An arginine on one strand of the target hydrogen-bonds to the starting binder's backbone at three points, with mostly hydrophobic surface alongside. The target is a glycoside hydrolase family 97 C-terminal domain-containing protein from Shewanella baltica, possibly just one domain of it, and the design is a 65-residue helical minibinder.

Target: MKTVPTFVKSVMQQLPTHWDESRFIAGYPGKLAVFARRAGDTWFVTGINGEAEAKTITLDLSFLQTMGGNIEMIVSDGERGFQTHKVVLSAKTEIKLQGNDGFIIRITPKS

Starting binder: SREARRAMLEFFRLPMRIIVPDLSEEEREFVRPDFRRYYRYMERILDDPDLLEELRRVFDEYFGQ

Every structure and outcome here comes from a prediction model, with nothing measured in a lab. Each variant is built on the best binder so far, the working design, and replaces it only if predicted to be better. Swaps are always in the binder, and the residues they touch are the target's.

## Variant 1: the end of helix 1

Ile19Gln changes a helix 1 residue that rests on Phe35 and Thr46 and bonds through its backbone to the target's Arg37. Asp22Ser shortens a loop residue bonded to Trp19's backbone. The variant is expected to be a much weaker binder. The model cannot place it reliably, perhaps because glutamine suits that hydrophobic surface poorly.

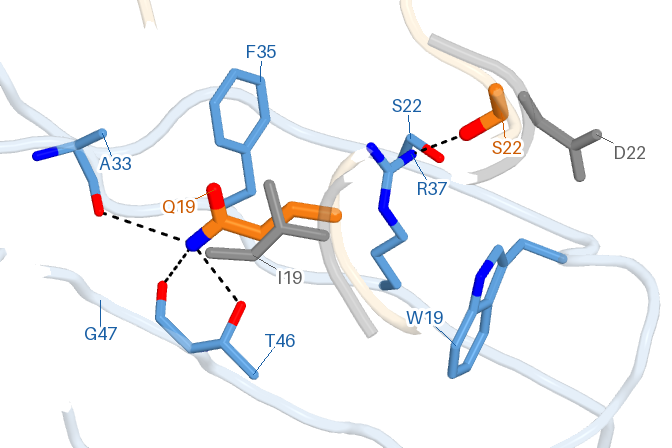
Ile19Gln and Asp22Ser near the target's Trp19, Phe35 and Arg37, with old side chains gray, new ones orange and target residues blue. Only one of the repeated predictions is pictured each time, with dashes for its possible hydrogen bonds; some don't hold up in repeat predictions, and the text doesn't count them.

## Variant 2: positions 3, 11 and 23

In helix 1, Glu3Lys reverses a charge grazing Met1 and Thr3, and Phe11Leu replaces a ring touching Ile74, Val75, Ser76, Phe82 and Gly102. Leu23Met alters a loop contact with Phe35. The modelled interface deteriorates. Lysine engages Thr3 and methionine keeps Phe35, but leucine reaches only Ser76 and Phe82. Contacts with Gly78 and Glu79 also vanish, suggesting that helix 1 sits less snugly.

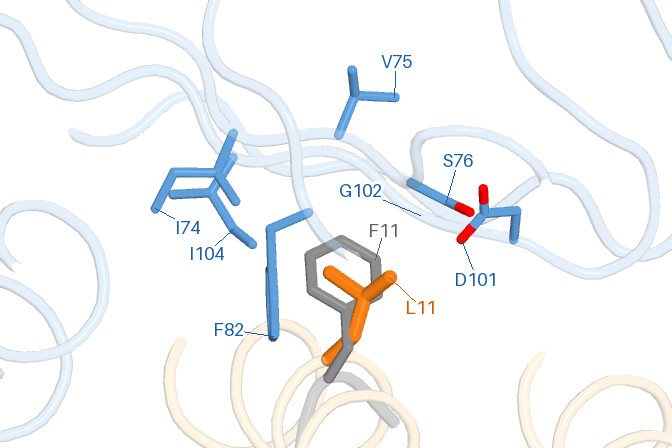
Phe11Leu beside the target's Val75, Ser76 and Phe82.

## Variant 3: positions 7, 11 and 30

Ala7Gly removes a helix 1 methyl near Phe82, and Phe11Ile replaces the ring over Val75 and Phe82. In helix 2, Phe30Lys changes a residue lying against Phe24, Gly27, Tyr28, Pro29 and Ala33. Together they are predicted to impair binding severely. No dependable complex emerges. Lysine is probably a poor substitute on that aromatic patch, and glycine may loosen the helix.

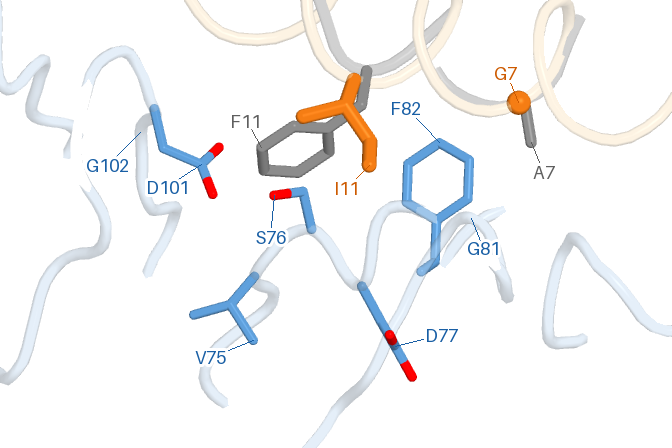
Phe11Ile and Ala7Gly overlaid on the earlier pose, near the target's Val75, Gly81 and Phe82.

## Variant 4: one swap in each binding helix

Phe11Met makes the side chain over Val75 and Phe82 flexible. Asp34Thr replaces a helix 2 residue bonded to the backbones of Gly30, Lys31, Leu32 and Gly50. The modelled interface improves, and this becomes the working design.

Methionine keeps most of the ring's contacts, while threonine retains the bonds to Gly30 and Lys31. A neutral side chain may be easier to bury beside Leu32 and Ile48 than a charged one, though either swap could supply the gain.

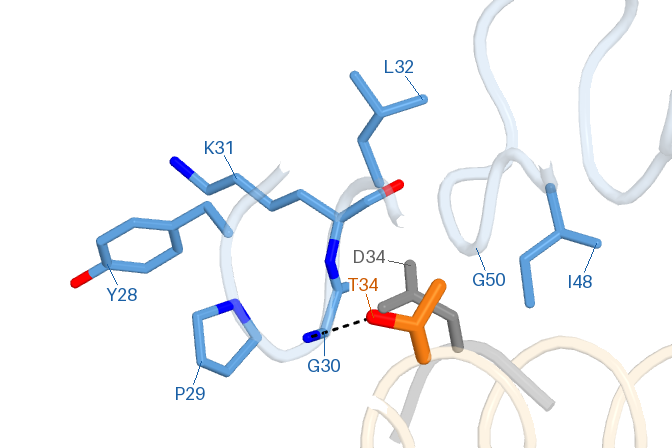
Asp34Thr among the target's Gly30, Lys31, Leu32 and Ile48.

## Variant 5: a proline and a phenylalanine

Pro21Leu changes a loop residue whose backbone bonds to the target's Arg37, and Phe30Gly strips the ring from the Phe24 and Tyr28 patch. Predicted binding falls sharply. Leucine keeps the bond and adds Thr17 and Trp19, but glycine only brushes Pro29. The uncovered patch probably outweighs the new contacts.

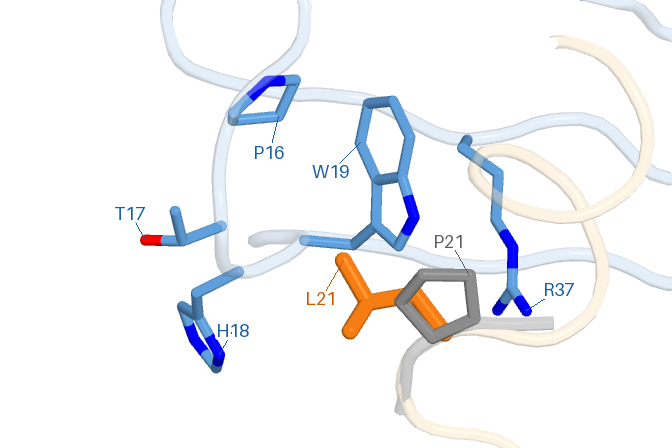
Pro21Leu near the target's Thr17, Trp19 and Arg37.

## Variant 6: the front of helix 2

Phe30Gln puts a polar side chain on the same aromatic patch, while Thr34Gly removes the one bonded to Gly30 and Lys31. The modelled interface deteriorates badly. Both new residues merely skim the target, and the binder's Pro33 loses Pro29, so helix 2 appears to have lost two neighboring supports.

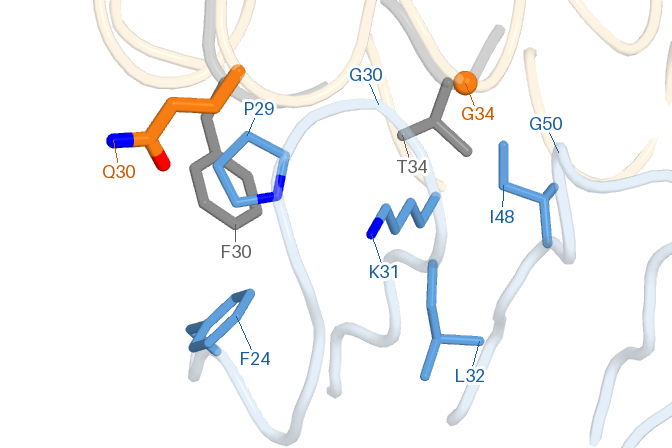
Thr34Gly and Phe30Gln near the target's Phe24, Pro29, Gly30 and Lys31.

## Variant 7: positions 20, 23 and 41

Val20Glu alters a helix 1 residue grazing the target's Arg37, Leu23Tyr enlarges the loop contact with Phe35, and Tyr41Glu replaces a helix 2 ring against Asn100. A far weaker binder is expected. Asn100 stays in contact, but neither new residue at 20 or 23 holds the target, and the binder's Pro21 loses its bond to that arginine. The loop may have shifted.

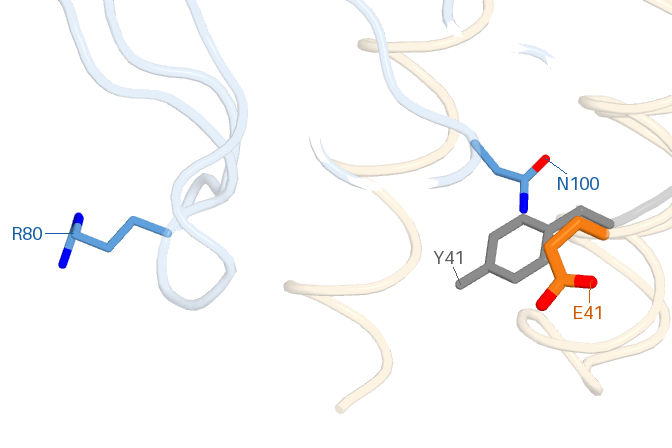
Tyr41Glu near the target's Arg80 and Asn100.

## Variant 8: positions 10, 11 and 23

Glu10Tyr and Met11Arg change helix 1 neighbors that both touch Phe82, the methionine also reaching Ile74, Val75 and Gly102. Leu23Gln makes the Phe35 contact polar. Predicted binding is essentially unchanged. Tyrosine adds Val4 and Met12, glutamine keeps Phe35, and arginine bonds to Glu79's backbone and forms a salt bridge with Asp101. These gains plausibly offset methionine's lost packing.

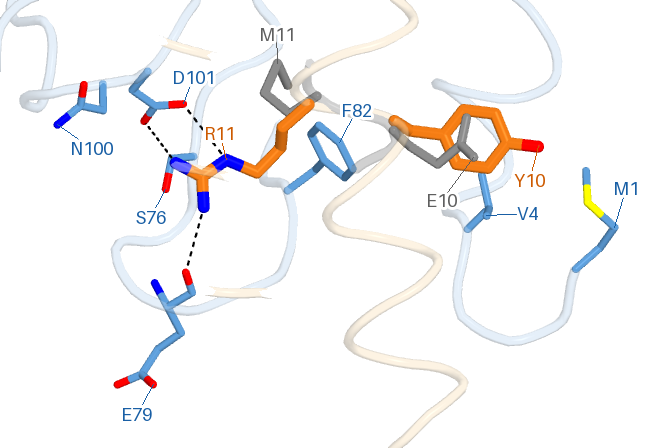
Met11Arg and Glu10Tyr near the target's Val4, Glu79, Phe82 and Asp101.

## Variant 9: two larger side chains

Ala7Val adds bulk against Phe82, and Val31Phe enlarges a helix 2 residue resting on Ala33 and Phe35. The pair is predicted to impair binding. Both touch more, valine adding Gly81 and phenylalanine adding Phe24 and Gly27. However, the binder's loop loses hydrogen bonds to the target's His18, Trp19 and Arg37, so the extra bulk may displace it.

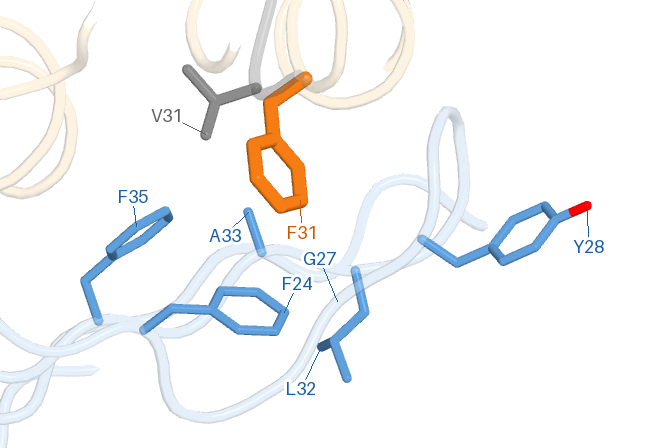
Val31Phe among the target's Phe24, Gly27, Ala33 and Phe35.

## Variant 10: positions 8 and 58

Met8Arg in helix 1 and Val58Ile in helix 3 change residues with no lasting target contact. The modelled interface holds level. Isoleucine stays clear, while arginine bonds to Asn100's backbone and pairs with Asp101. Such a salt bridge may earn little because water competes for both charges.

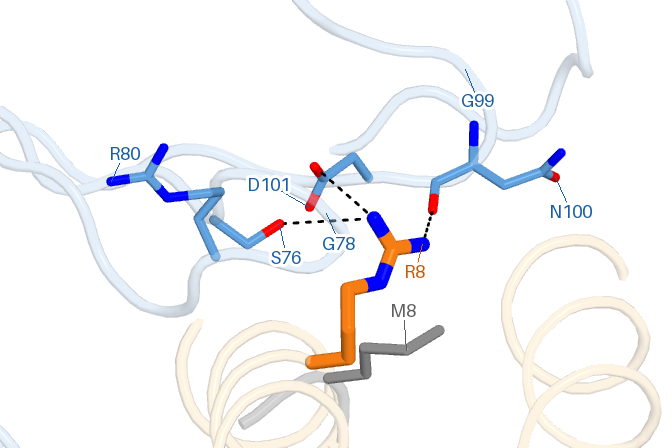
Met8Arg near the target's Asn100 and Asp101.

## Variant 11: three hydrophobic positions

In helix 1, Leu14Ile reshapes a contact with Met12 and Ile104, and Ile18Val shortens a residue nestled among Leu15, Trp19, Phe44, Thr46 and Ile104. Phe35Ile replaces a helix 2 ring on Ile48. The swaps are predicted to impair binding greatly. Position 14 keeps its partners, but valine misses Phe44 and Ile104, and position 35 scarcely reaches Ile48. Hydrophobic character without enough reach seems insufficient.

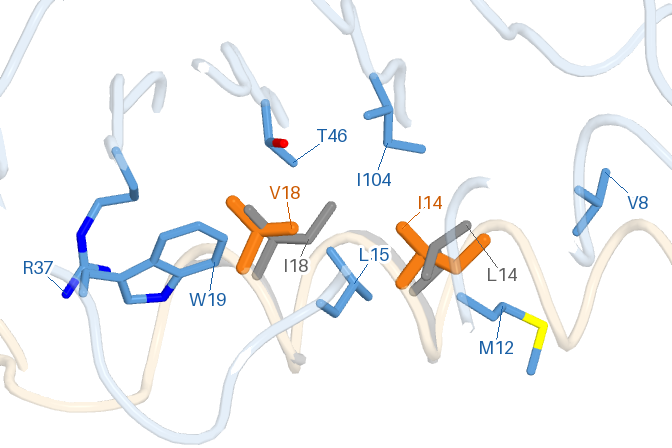
Ile18Val and Leu14Ile near the target's Met12, Leu15, Trp19 and Ile104.

## Variant 12: two charges in helix 1

Glu10Asn shortens a side chain lying on Phe82, and Arg17Ala truncates one lying on Leu15. This variant is expected to be a weaker binder. Asparagine touches Val8 instead, and alanine hardly meets Leu15. The long charged residues probably contribute packing through their carbon stems.

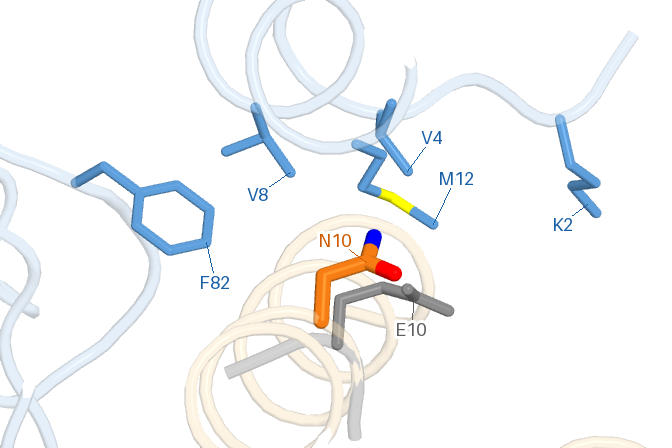
Glu10Asn near the target's Val8 and Phe82.

## Variant 13: positions 8, 11 and 22

Met8Arg returns at a position without steady contacts, Met11Leu changes the residue over Val75 and Phe82, and Asp22Gly removes a loop side chain bonded to His18 and Trp19. The prediction barely moves. Arginine bonds to Gln98, Gly99 and Asn100, while glycine gives up the loop's bonds, so gains and losses may cancel. Leucine packs broadly here, suggesting that its poorer fit in variant 2 depended on the surrounding sequence.

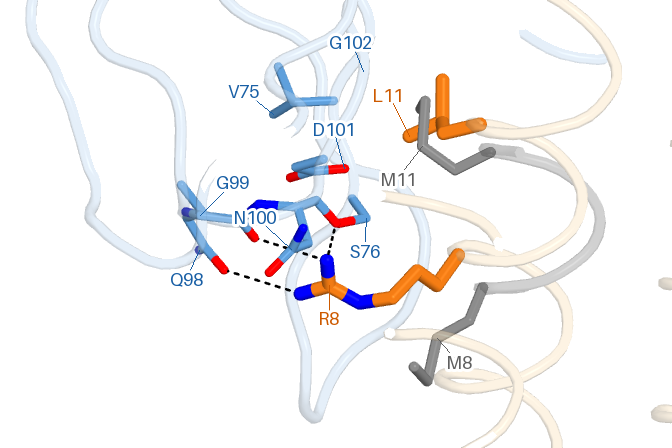
Met11Leu and Met8Arg near the target's Val75, Gln98, Asn100 and Gly102.

## Variant 14: positions 14 and 30

Leu14Val shortens the contact with Met12 and Ile104, and Phe30Glu puts a charge on the Phe24 and Tyr28 patch. Expected binding weakens drastically, and the model settles on no reliable arrangement. Losing the ring again is a likely cause, though valine also has less reach and favors helices less than leucine.

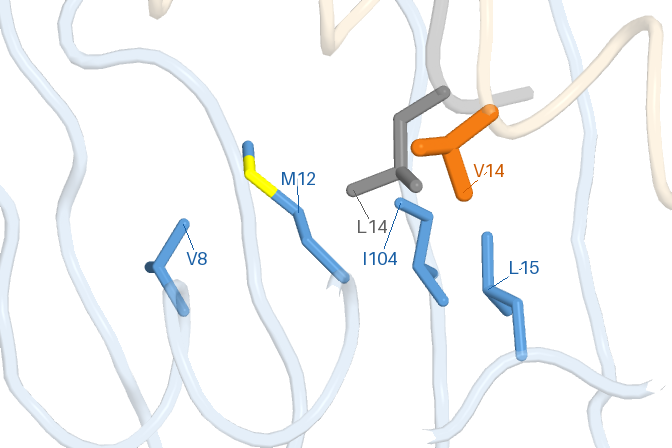
Leu14Val near the target's Met12, Leu15 and Ile104.

## Variant 15: positions 13, 30 and 35

Arg13Asn changes a helix 1 residue without steady contacts, Phe30Tyr adds a hydroxyl at the aromatic patch, and Phe35Leu shrinks the binder's contact with Ile48. The modelled interface deteriorates. Asparagine stays clear, leucine keeps Ile48, and tyrosine preserves the ring's packing while bonding to the backbones of Gly27 and Tyr28. These contacts do not explain the decline, although helix 1 loses some packing elsewhere.

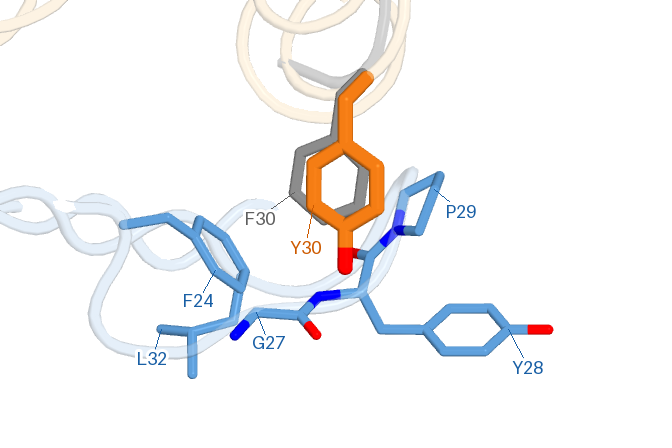
Phe30Tyr against the target's Phe24, Gly27, Tyr28 and Pro29.

## Variant 16: positions 3, 18 and 42

Glu3Arg in helix 1 and Met42Leu in helix 2 change residues with no persistent contact. Ile18Leu reshapes the side chain in the pocket by Trp19 and Phe44. The result is expected to be a stronger binder and becomes the working design.

Position 18 keeps all its packing partners but loses a backbone bond to Trp19, arginine just brushes Glu79, and position 42 stays clear. The contacts offer no obvious explanation, though leucine's preference for helices might help.

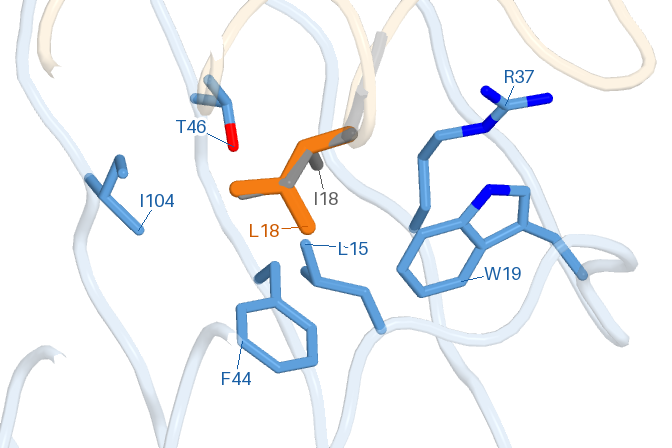
Ile18Leu among the target's Leu15, Trp19, Phe44 and Ile104.

## Variant 17: positions 10, 19 and 30

Glu10Arg reverses the charge beside Phe82, Ile19Pro replaces the residue on Phe35 and Thr46, and Phe30His puts a smaller, polar ring on the aromatic patch. Binding is predicted to suffer heavily, with no trustworthy placement found. Proline could distort helix 1 where it meets the target's Arg37, and histidine may cover the patch poorly.

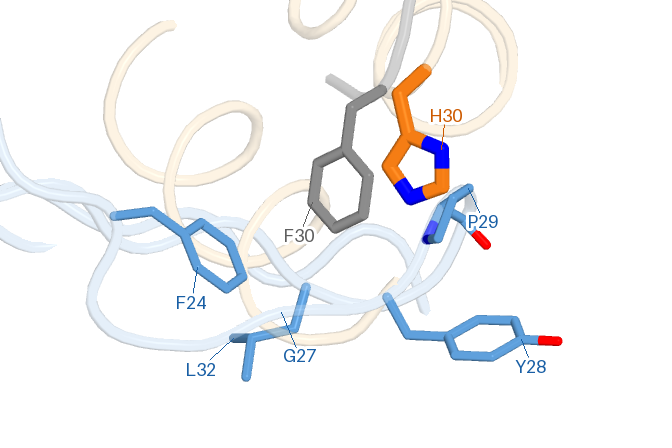
Phe30His overlaid on the earlier pose, near the target's Phe24, Tyr28 and Pro29.

## Variant 18: a tryptophan and two acids

Ala7Trp greatly enlarges a contact with Gly81 and Phe82, Leu18Asp changes the residue in the Trp19 pocket, and Leu23Glu puts a charge by Phe35. A much weaker binder is predicted, and its position is uncertain. Burying aspartate in a hydrophobic pocket is probably costly, and tryptophan may crowd helix 1.

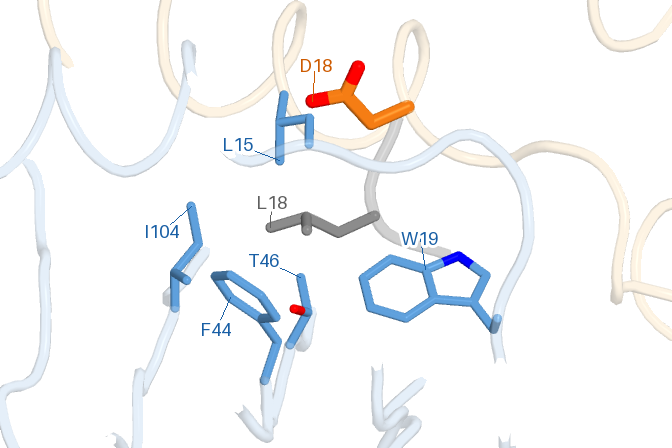
Leu18Asp overlaid on the earlier pose, among the target's Leu15, Trp19 and Phe44.

## Variant 19: smaller residues along helix 2

Arg37Asn shortens the binder's own arginine, which bonds to the backbones of Gly30 and Gly50. Tyr38Val replaces a ring on Ile48, Asn100 and Asp101, and Tyr41Ala removes another on Asn100. The trio is predicted to improve binding and becomes the working design.

Asparagine keeps both bonds, valine keeps Ile48 and Asn100, and alanine still meets Asn100. Smaller side chains may let the helix settle more comfortably. The binder's Ser1 also gains a bond to Glu79, and no single swap can be credited.

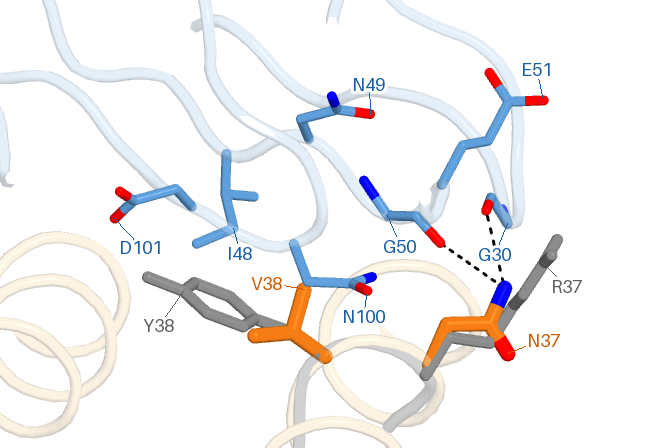
Arg37Asn and Tyr38Val near the target's Gly30, Ile48, Gly50 and Asn100.

## What this target wants

The best design combines variants 4, 16 and 19. Its interface is confidently modelled, and it is expected to be a much stronger binder than the start.

Final binder: SRRARRAMLEMFRLPMRLIVPDLSEEEREFVRPTFRNVYRALERILDDPDLLEELRRVFDEYFGQ

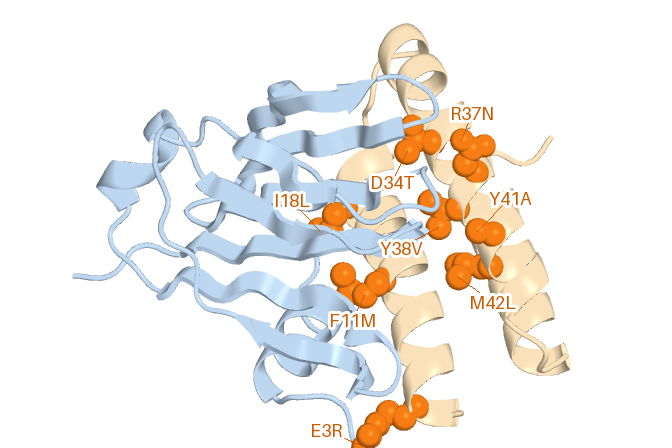
The final complex, with the target pale blue, the binder pale orange and side chains that differ from the start as orange spheres.

Because swaps always came in groups, the preferences at each position are inferences. Along helix 1, the predictions favor hydrophobic residues with enough reach: methionine at 11 over Val75 and Phe82, leucine at 14 on Met12, leucine at 18 in the Trp19 pocket, and isoleucine at 19 on Phe35. Position 11 tolerates alternatives in some combinations. Long side chains appear useful at 10 and 17, as do the backbone bonds from 18, 19 and 21 to the target's Arg37.

On helix 2, they favor phenylalanine at 30 against Phe24 and Tyr28. Every variant replacing it fares worse, and the one with tyrosine loses least. They also favor phenylalanine at 35 on Ile48, compact hydrogen-bonding residues at 34 and 37 beside Gly30, and small ones at 38 and 41.

The changes to avoid, by these predictions, are a shorter or charged residue at 18, a polar one or proline at 19, loss of the ring at 30, and added bulk at 7 and 31. New salt bridges to Asp101 bring no evident predicted gain.